Fitting an antibody to a death-on-curing toxin

How can one binder cover greasy side chains without stranding the charges between them? That is the problem posed by this site on a type II toxin-antitoxin system death-on-curing family toxin from Candidatus Roizmanbacteria. Its helices mix leucines, isoleucines and valines with acidic residues, beside a glycine-rich loop that offers mostly backbone.

The target sequence: MGKPFRILQTNKKEIVVINLSLEQILLIHEDQINSYGGSHGLQDVALFESAVYRSHATFGGIDLYPSIYEKAGALVHSLLLNHPFVDGNKRTAMASMLVFLEINGYLFSATQKELVKTALSIENKKWNIKQISLWLQKHSKKIRR

The starting antibody Fv: VH: QVQLVQSGAEVKKPGSSVKVSCKASGGTLSAYGVSWVRQAPGQGLEWMGWIVPISGKKNYAQKFQGRVIITADESSNTAYMELNSLKSEDTAVYYCAKKFTKLIIRIGGFTFRYEVIWGQGTMVTVSS VL: DIVLTQTPLSLPVSLGDQASISCRSSQSVSKFQLSDSAHWYLQKPGQSPKLLIYKSSYRASGVPDRFSGSGSGTDFTLKISRVEAEDLGVYFCSQTDSSNIITFGAGTKLELK

Here is the predicted structure of the unmutated complex.
């Protein structure tokens, strides 16, 4: 009886998802208000925390949103629907989604008209997280190093 | 490099108005807010108001409400501050300042940088 | 409106001294309102103000590491570990409220003994 053949496993580094922190999303929000106007401020801290952490959600130790595109979709969907800021919720949600994709190695590309249309579709509850994820995948490229 | 260049010094009589210009060079005035701050001789800094040029949204300090008009002209890349009903206590150096943030995004994270660029100042003297 | 109280108003030093400047805000703000963090400016004679520290503790570009900022809530501090001649001038703290209203402290003059 021979020993089981063991393929030497390379030490493959698990791709670690880099999430935006609460502070980082607050900085994105401040940038949007400073750039385009509106009032600063968070009107609901619990809704903000819930929206940011939704993309991290697990069940039985397994990610509810396992792909980068699903996590980005959960983030933008929750920020738009939870509406946690006094002002600039749409702008902040879309900017946060785009920054999240880029720090994780994906460049998103769409026209401004498409971005506005999609933000409205999410906010009006016409799109769920799966539909957002597919749209993101269609419009994104992986960044080569 | 982005610079803010202001109009020259002015001598005004009480009761008149002054309009100070602030032109961006080496970049656009565009999306980020422009503040106006004054400093009387030997005194501290006093914020007057700000404008976001692209939207026209503005806010004024309560002390200047009704006397100050802050505007922007995107085509000339210039912001303006007009102060009406001048008094001797309005003698000051008037500054424009542009506050903005920069996100430097890369795979693995981002760096957040906060910058404020000041104009050279405009001396306004109000005397009879 | 926020009131910022700087102490001291005048700070005589010798070159090489450590210097510390305090700024107290009349309003405490949520940790989730980053726009309300204190900023620090230096104004040298005849010059426009220059940003030194933003959001309480971040050094602006080109600012030497002998400058440090700290604090949160209502109490903020600027420290200079070893004062150099180019550090002389007037230091202002600043804060922005949730309505984009900006407030400055009265200033602290750092001057030679």
């Amino acid at each position: 009886m021979g020993k089981p053949f063991r393929i030497l496993q390379t030490n493959k580094k698990e791709i670690v998802v880099i999430n935006l922190s609460l502070e980082q999303i607050l900085l994105i929000h401040e940038d949007q208000i400073n750039s385009y106007g509106g009032s600063h401020g968070l009107q609901d801290v619990a809704l903000f925390e819930s929206a940011v952490y939704r993309s991290h959600a697990t069940f039985g130790g397994i990610d509810l949103y396992p792909s980068i595109y699903e996590k980005a979709g959960a983030l933008v969907h929750s920020l738009l629907l939870n509406h946690p800021f006094v002002d600039g919720n749409k702008r902040t949600a879309m900017a946060s989604m785009l920054v999240f994709l880029e720090i994780n190695g994906y460049l998103f590309s769409a026209t401004q008209k498409e971005l506005v249309k999609t933000a409205l579709s999410i906010e009006n509850k016409k799109w769920n997280i799966k539909q957002i994820s597919l749209w993101l995948q269609k419009h994104s490229k992986k960044i080569r190093r | 490099q982005v610079q803010l260049v202001q109009s020259g010094a002015e001598v005004k009589k009480p009761g008149s108005s002054v309009k100070v210009s602030c032109k961006a060079s080496g970049g656009t005035l565009s999306a980020y807010g422009v503040s106006w701050v004054r400093q009387a001789p030997g005194q501290g800094l006093e914020w007057m108001g700000w404008i976001v040029p692209i939207s026209g949204k503005k806010n004024y300090a309560q002390k200047f409400q009704g006397r100050v008009i802050i505007t922007a002209d995107e085509s000339s890349n210039t912001a303006y501050m007009e102060l009406n009903s001048l008094k001797s206590e309005d003698t000051a150096v008037y500054y424009c300042a542009k506050k903005f943030t920069k996100l430097i995004i890369r795979i693995g994270g981002f760096t957040f940088r906060y910058e404020v660029i000041w104009g050279q100042g405009t001396m306004v003297t109000v005397s009879s | 409106d926020i009131v910022l109280t700087q102490t001291p108003l005048s700070l005589p030093v010798s070159l090489g001294d450590q210097a510390s400047i305090s700024c107290r805000s009349s309003q405490s703000v949520s940790k989730f309102q980053l726009s309300d963090s204190a900023h620090w400016y230096l104004q040298k004679p005849g010059q426009s103000p220059k940003l030194l520290i933003y959001k309480s503790s971040y050094r602006a570009s080109g600012v030497p590491d002998r400058f440090s900022g700290s604090g949160s809530g209502t109490d903020f501090t600027l420290k200079i570990s070893r004062v150099e001649a180019e550090d002389l001038g007037v230091y202002f703290c600043s804060q922005t409220d949730s309505s984009n209203i900006i407030t400055f402290g009265a200033g602290t003059k750092l001057e030679l003994k």

Numbering runs sequentially along each chain, not by an antibody convention. Binder residues are marked heavy-chain or light-chain, and all others belong to the target. Every structure and binding effect here is computed, so however believable, none is a measurement. Each design is compared with the template, the best design up to that point.

1. In which direction does heavy-chain L103I shift affinity for the target? Downward; predicted affinity drops. The leucine, in CDR-H3, only grazes target I28 and D31, and with isoleucine the complex cannot be modelled reliably. Branching closer to the backbone may disturb the loop, but such faint contacts do not explain the loss. The starting design remains the template.

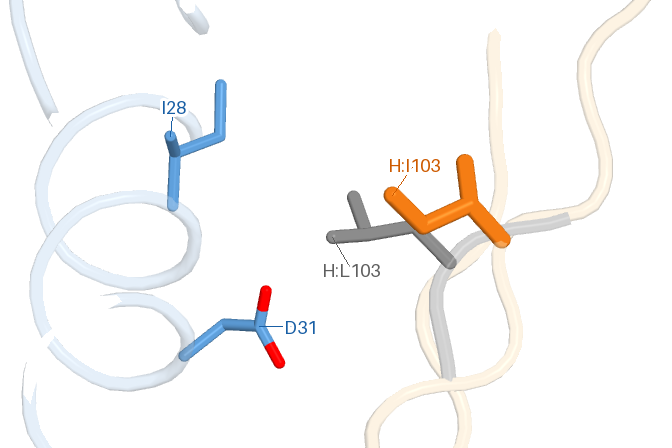
Heavy-chain L103I beside target I28 and D31, with the old side chain gray, the new one orange and target residues blue. Dashes in these pictures mark polar contacts in a single prediction; a bond that most other predictions lack is treated as absent in the text.

2. Is binding gained or reduced with heavy-chain Y32R/L103Y? Neither; it is predicted to stay about the same. In CDR-H1, heavy-chain Y32 rests against target S35. Arginine keeps that contact, hydrogen-bonds to S35 and forms a salt bridge with D31. The new tyrosine at 103 also hydrogen-bonds to D31 and reaches V99. The cost of stripping water from these polar groups may cancel what they earn, and neither swap is kept.

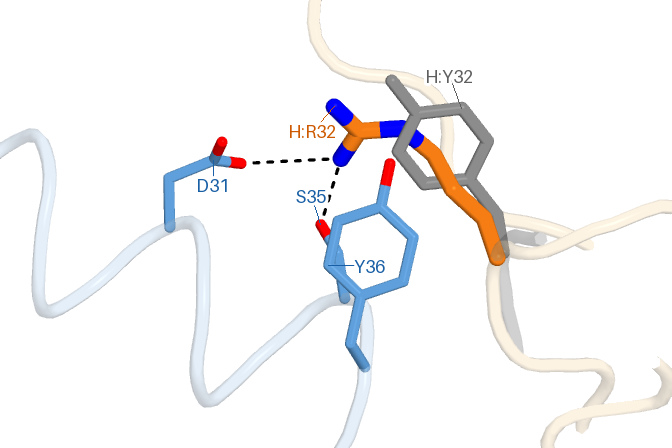
Heavy-chain Y32R near target D31, S35 and Y36, with the old binder laid onto the new pose.

3. Does the heavy-chain K57Q variant hold onto the target as well as before? No, it is expected to hold on less well. The CDR-H2 lysine lies against G38 in the target's loop, while the glutamine variant finds no dependable binding position. The swap removes a positive charge facing an acidic site, but the lysine makes no salt bridge, so the cause is unclear. The template stands.

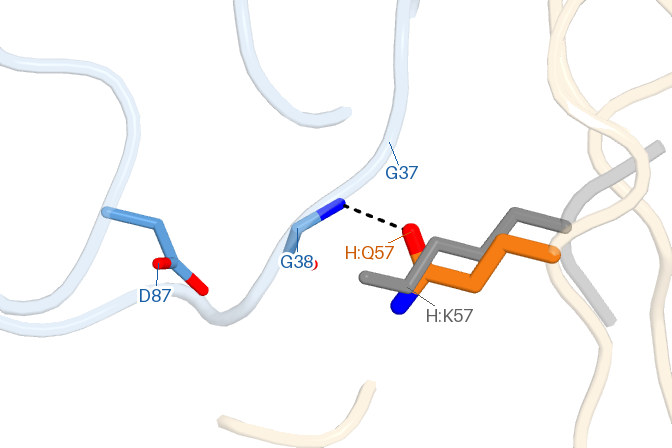
Heavy-chain K57Q near target G37, G38 and D87.

4. Which way does light-chain N100G move affinity? Down, by prediction. This CDR-L3 asparagine hydrogen-bonds to target H40 and the backbone of G38, and without it the placement of the antibody becomes uncertain. An amide suits a loop with exposed backbone, whereas glycine offers no side chain and probably loosens CDR-L3 too. The asparagine stays.

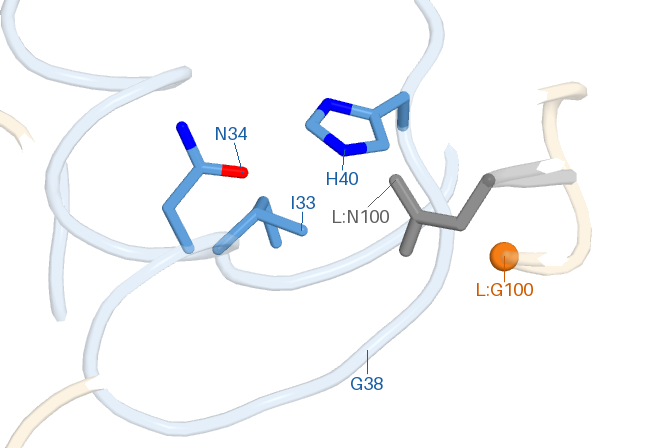
Light-chain N100G near target I33, N34, G38 and H40.

5. Does binding grow or shrink with heavy-chain G109R and light-chain F32R together? It shrinks in the prediction. Heavy-chain G109 just brushes target I18 and I103, while light-chain F32, in CDR-L1, sits on L26, L42 and V45. The variant yields no trustworthy complex. Both swaps bring a long, charged side chain to hydrocarbon surfaces, so either could be responsible, and both are dropped.

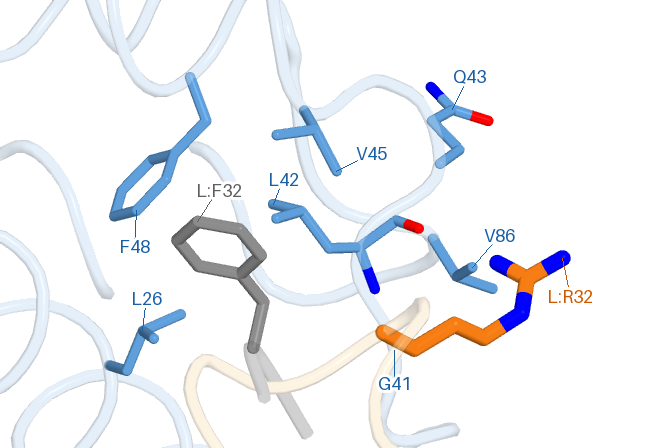
Light-chain F32R near target L26, L42, V45 and F48, with the variant laid onto the earlier design's pose.

6. Does the heavy-chain T101I variant keep its grip? Yes, and the predicted grip is better. This CDR-H3 threonine touches target D31 and hydrogen-bonds to it. Isoleucine gives up the bond but lies against both E30 and D31. Acidic side chains have carbon stems, and covering them is apparently worth more here than the hydroxyl's bond. This design becomes the template.

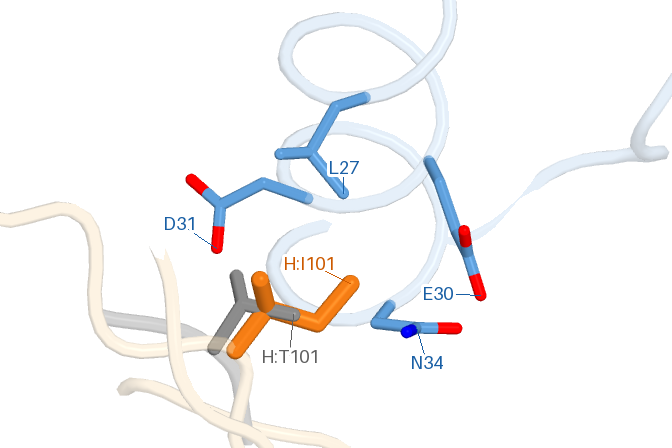
Heavy-chain T101I among target L27, E30, D31 and N34.

7. In which direction does light-chain F32Y/S35N shift affinity? Upward; affinity is predicted to rise. In the current template, light-chain F32 makes a backbone hydrogen bond with target L42. The tyrosine nestles among L22, L26, L42, V45, F48 and E49, and hydrogen-bonds to E49. Its neighbours engage too: light-chain K31 forms a salt bridge with E49, light-chain Q33 bonds to the L42 backbone, and light-chain L34 meets H40. Neither residue at light-chain 35 makes lasting contact. A ring with a polar tip suits a greasy patch with an acidic rim, making tyrosine the likelier cause, though it is not tested alone. Both swaps enter the template.

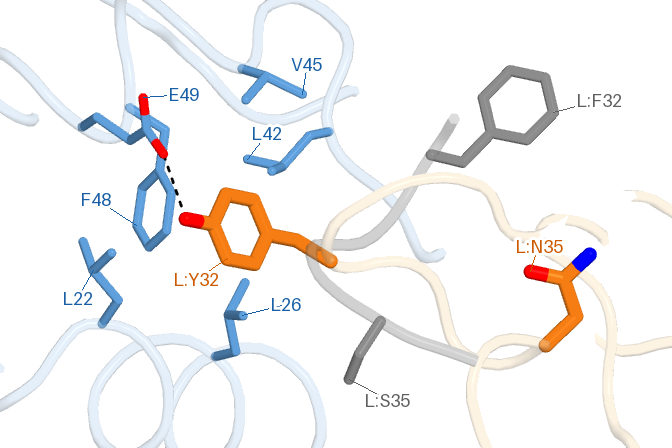
Light-chain F32Y/S35N with target L22, L26, L42, V45, F48 and E49, the old binder laid onto the new pose.

8. Is binding gained or lost with heavy-chain Y32N/I105V? Neither; the computed binding is essentially unchanged. Heavy-chain Y32 now hydrogen-bonds to target D31 and touches N34, and asparagine trades these for a bond to S35. At 105, in CDR-H3, valine meets V99 and E102 just as isoleucine does. This looks like an even exchange, although opposing effects could be hidden. The template is unchanged.

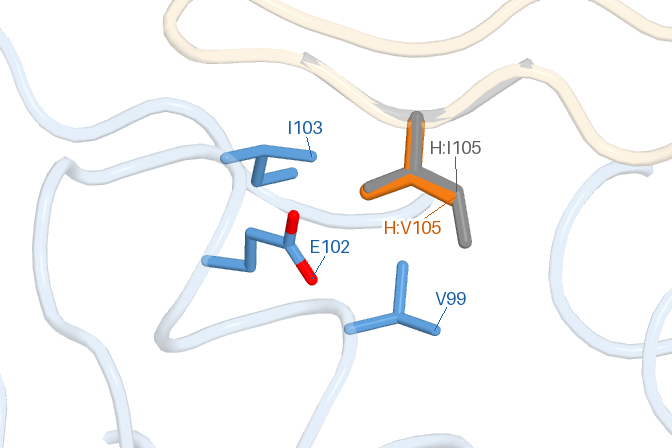
Heavy-chain I105V against target V99, E102 and I103.

9. Does the heavy-chain Y32N/G109S variant hold on as well as the template? Yes, and it is modelled to hold on better. Asparagine again exchanges target D31 and N34 for a hydrogen bond to S35. Serine at 109 only skims I103, where glycine skimmed I18 and I103. The contacts do not explain the gain. Serine may steady CDR-H3, but it never appears without the asparagine, so the credit belongs to the pair. Both are carried forward.

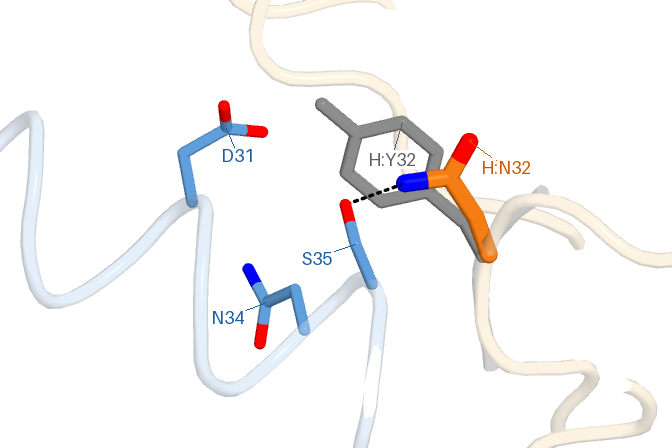
Heavy-chain Y32N beside target D31, N34 and S35.

10. On this template, which way does heavy-chain K57Q push affinity? Neither way; predicted affinity is about the same. Both side chains lie against target G37. Glutamine adds a hydrogen bond to the G38 backbone, while light-chain N100 loses its own bond there, so one partner seems simply to replace another. The same swap hurts in design 3, which suggests that its cost depends on the rest of the interface. Lysine is retained.

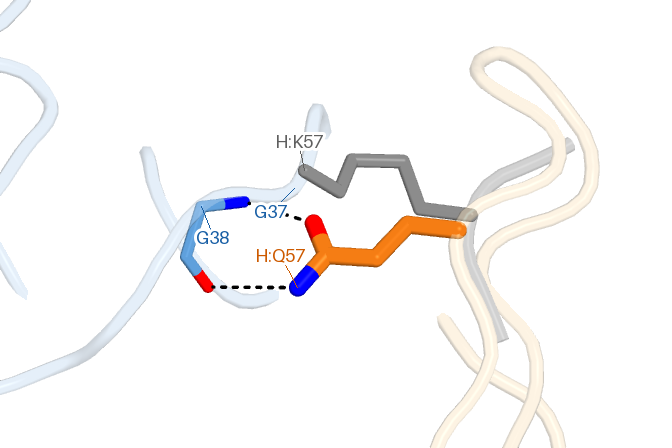
Heavy-chain K57Q beside target G37 and G38.

11. Is binding strengthened or weakened by heavy-chain I54L/G108Y with light-chain Y32H? It is predicted to be greatly weakened. In the template, heavy-chain I54 of CDR-H2 leans on target Y36, heavy-chain G108 pairs backbone to backbone with I103, and light-chain Y32 covers the greasy patch while bonding to E49. No credible bound arrangement emerges for the variant. Tyrosine may crowd the close backbone approach at 108, and histidine is shorter and more polar than the ring it replaces, but the swaps cannot be separated. None is kept.

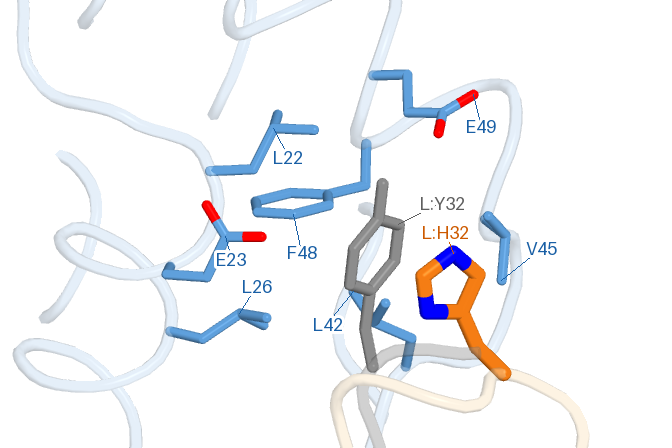
Light-chain Y32H near target L22, L26, L42, V45 and E49, with the variant laid onto the earlier design's pose.

12. Does the heavy-chain G33P/L103Y/F110L variant hold on as firmly as before? No, its predicted hold is far weaker. Proline has no backbone NH, and at heavy-chain 33 the backbone bond to target N34 gives way to simple contact. Tyrosine at 103 keeps I28 and D31, adding V99 and a bond to D31. In CDR-H3, heavy-chain F110 spans L20, Q24, L27, I28 and V99, whereas leucine retains only Q24 and V99, with a backbone bond to Q24. Elsewhere, heavy-chain A31 and F112 gain contacts, but heavy-chain I54 and S55 release Y36 and heavy-chain K99 loses its salt bridge to E30. The lost backbone bond and the smaller hydrophobic cover are both plausible causes. The template stands.

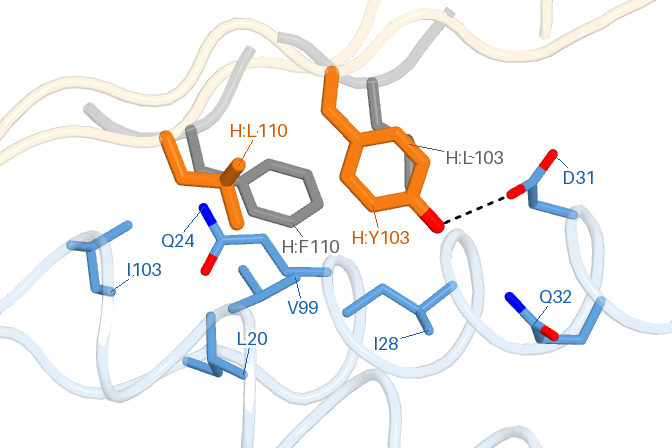
Heavy-chain F110L/L103Y among target L20, Q24, I28, D31, V99 and I103.

13. Where does affinity go with heavy-chain N32H/I105V and light-chain V29A? Downward; it is expected to drop. Histidine keeps the hydrogen bond to target S35 and also presses against it, valine keeps V99 and E102, and light-chain 29 has no persistent contact either way. Yet heavy-chain K99 loses its salt bridge to E30, and light-chain N100 its bond to the G38 backbone. The damage may therefore be indirect, through shifted loops, and all three swaps are discarded.

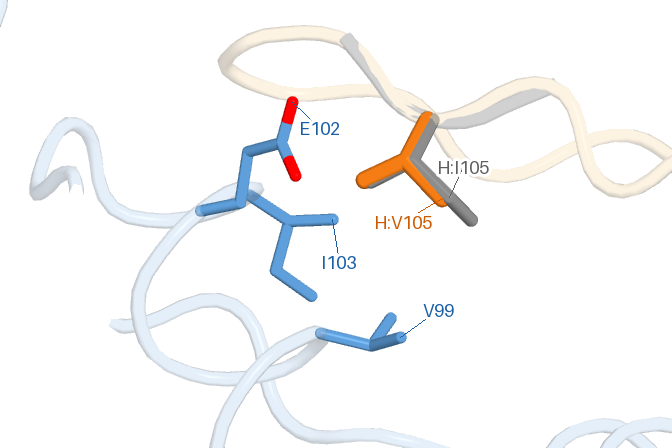
Heavy-chain I105V near target V99, E102 and I103.

14. Is binding gained or reduced with heavy-chain L103I/I105V and light-chain N35S? Gained, according to the prediction. Isoleucine at 103 adds target L27 to I28 and D31, and valine at 105 adds I103 to V99 and E102. Light-chain 35 returns to serine, still without steady contact, while light-chain N100 settles against H40. The branched side chains may seat CDR-H3 more snugly on the helices. Since L103I hurts in design 1 and I105V accompanies no gain in designs 8 or 13, the benefit seems to depend on context. All three swaps are kept.

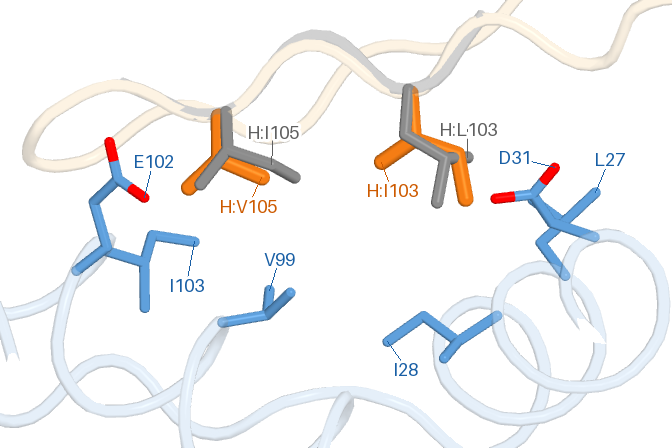
Heavy-chain L103I/I105V against target L27, I28, D31, V99, E102 and I103.

Design 14 is the best overall, with a confidently modelled interface and far better predicted binding than the start. It carries heavy-chain Y32N/T101I/L103I/I105V/G109S and light-chain F32Y.

Its sequence: VH: QVQLVQSGAEVKKPGSSVKVSCKASGGTLSANGVSWVRQAPGQGLEWMGWIVPISGKKNYAQKFQGRVIITADESSNTAYMELNSLKSEDTAVYYCAKKFIKIIVRIGSFTFRYEVIWGQGTMVTVSS VL: DIVLTQTPLSLPVSLGDQASISCRSSQSVSKYQLSDSAHWYLQKPGQSPKLLIYKSSYRASGVPDRFSGSGSGTDFTLKISRVEAEDLGVYFCSQTDSSNIITFGAGTKLELK

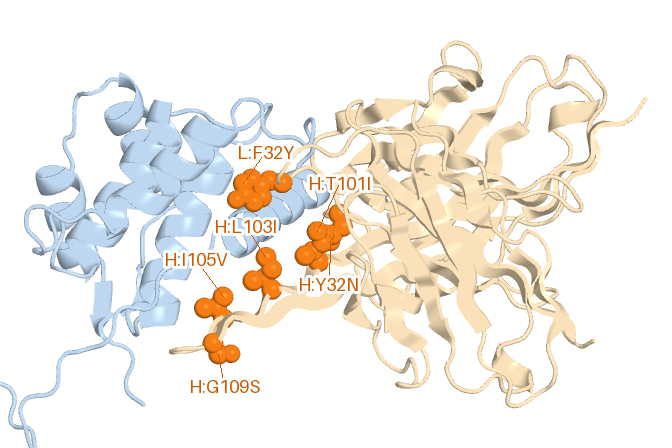
The whole final complex, with the target pale blue, the binder pale orange and side chains that differ from the start as orange spheres.

What does this target want from a binder? The predictions favor a hydrophobic CDR-H3 laid across its helices: isoleucine at heavy-chain 101 over E30 and D31, branched aliphatic residues at 103 and 105, and phenylalanine at 110 over L27, I28 and V99. At light-chain 32 they favor tyrosine, which covers the L26, L42 and V45 patch and bonds to E49.

Around that core, the favored design answers target E30 with heavy-chain K99 and light-chain K55, and E49 with light-chain K31. Asparagines at heavy-chain 32 and light-chain 100 bond to S35 and H40. Glycines at heavy-chain 33 and 108 pair with the target's backbone, and a small serine sits at 109.

The predictions argue against removing the light-chain N100 side chain. Less certainly, because these swaps come in groups, they discourage arginine against the greasy patches, histidine at light-chain 32, a smaller residue at heavy-chain 110, and proline or bulk at the backbone-pairing glycines. Extra polar bonds to D31 bring no evident predicted gain, and a swap's value on one template may not carry over to another.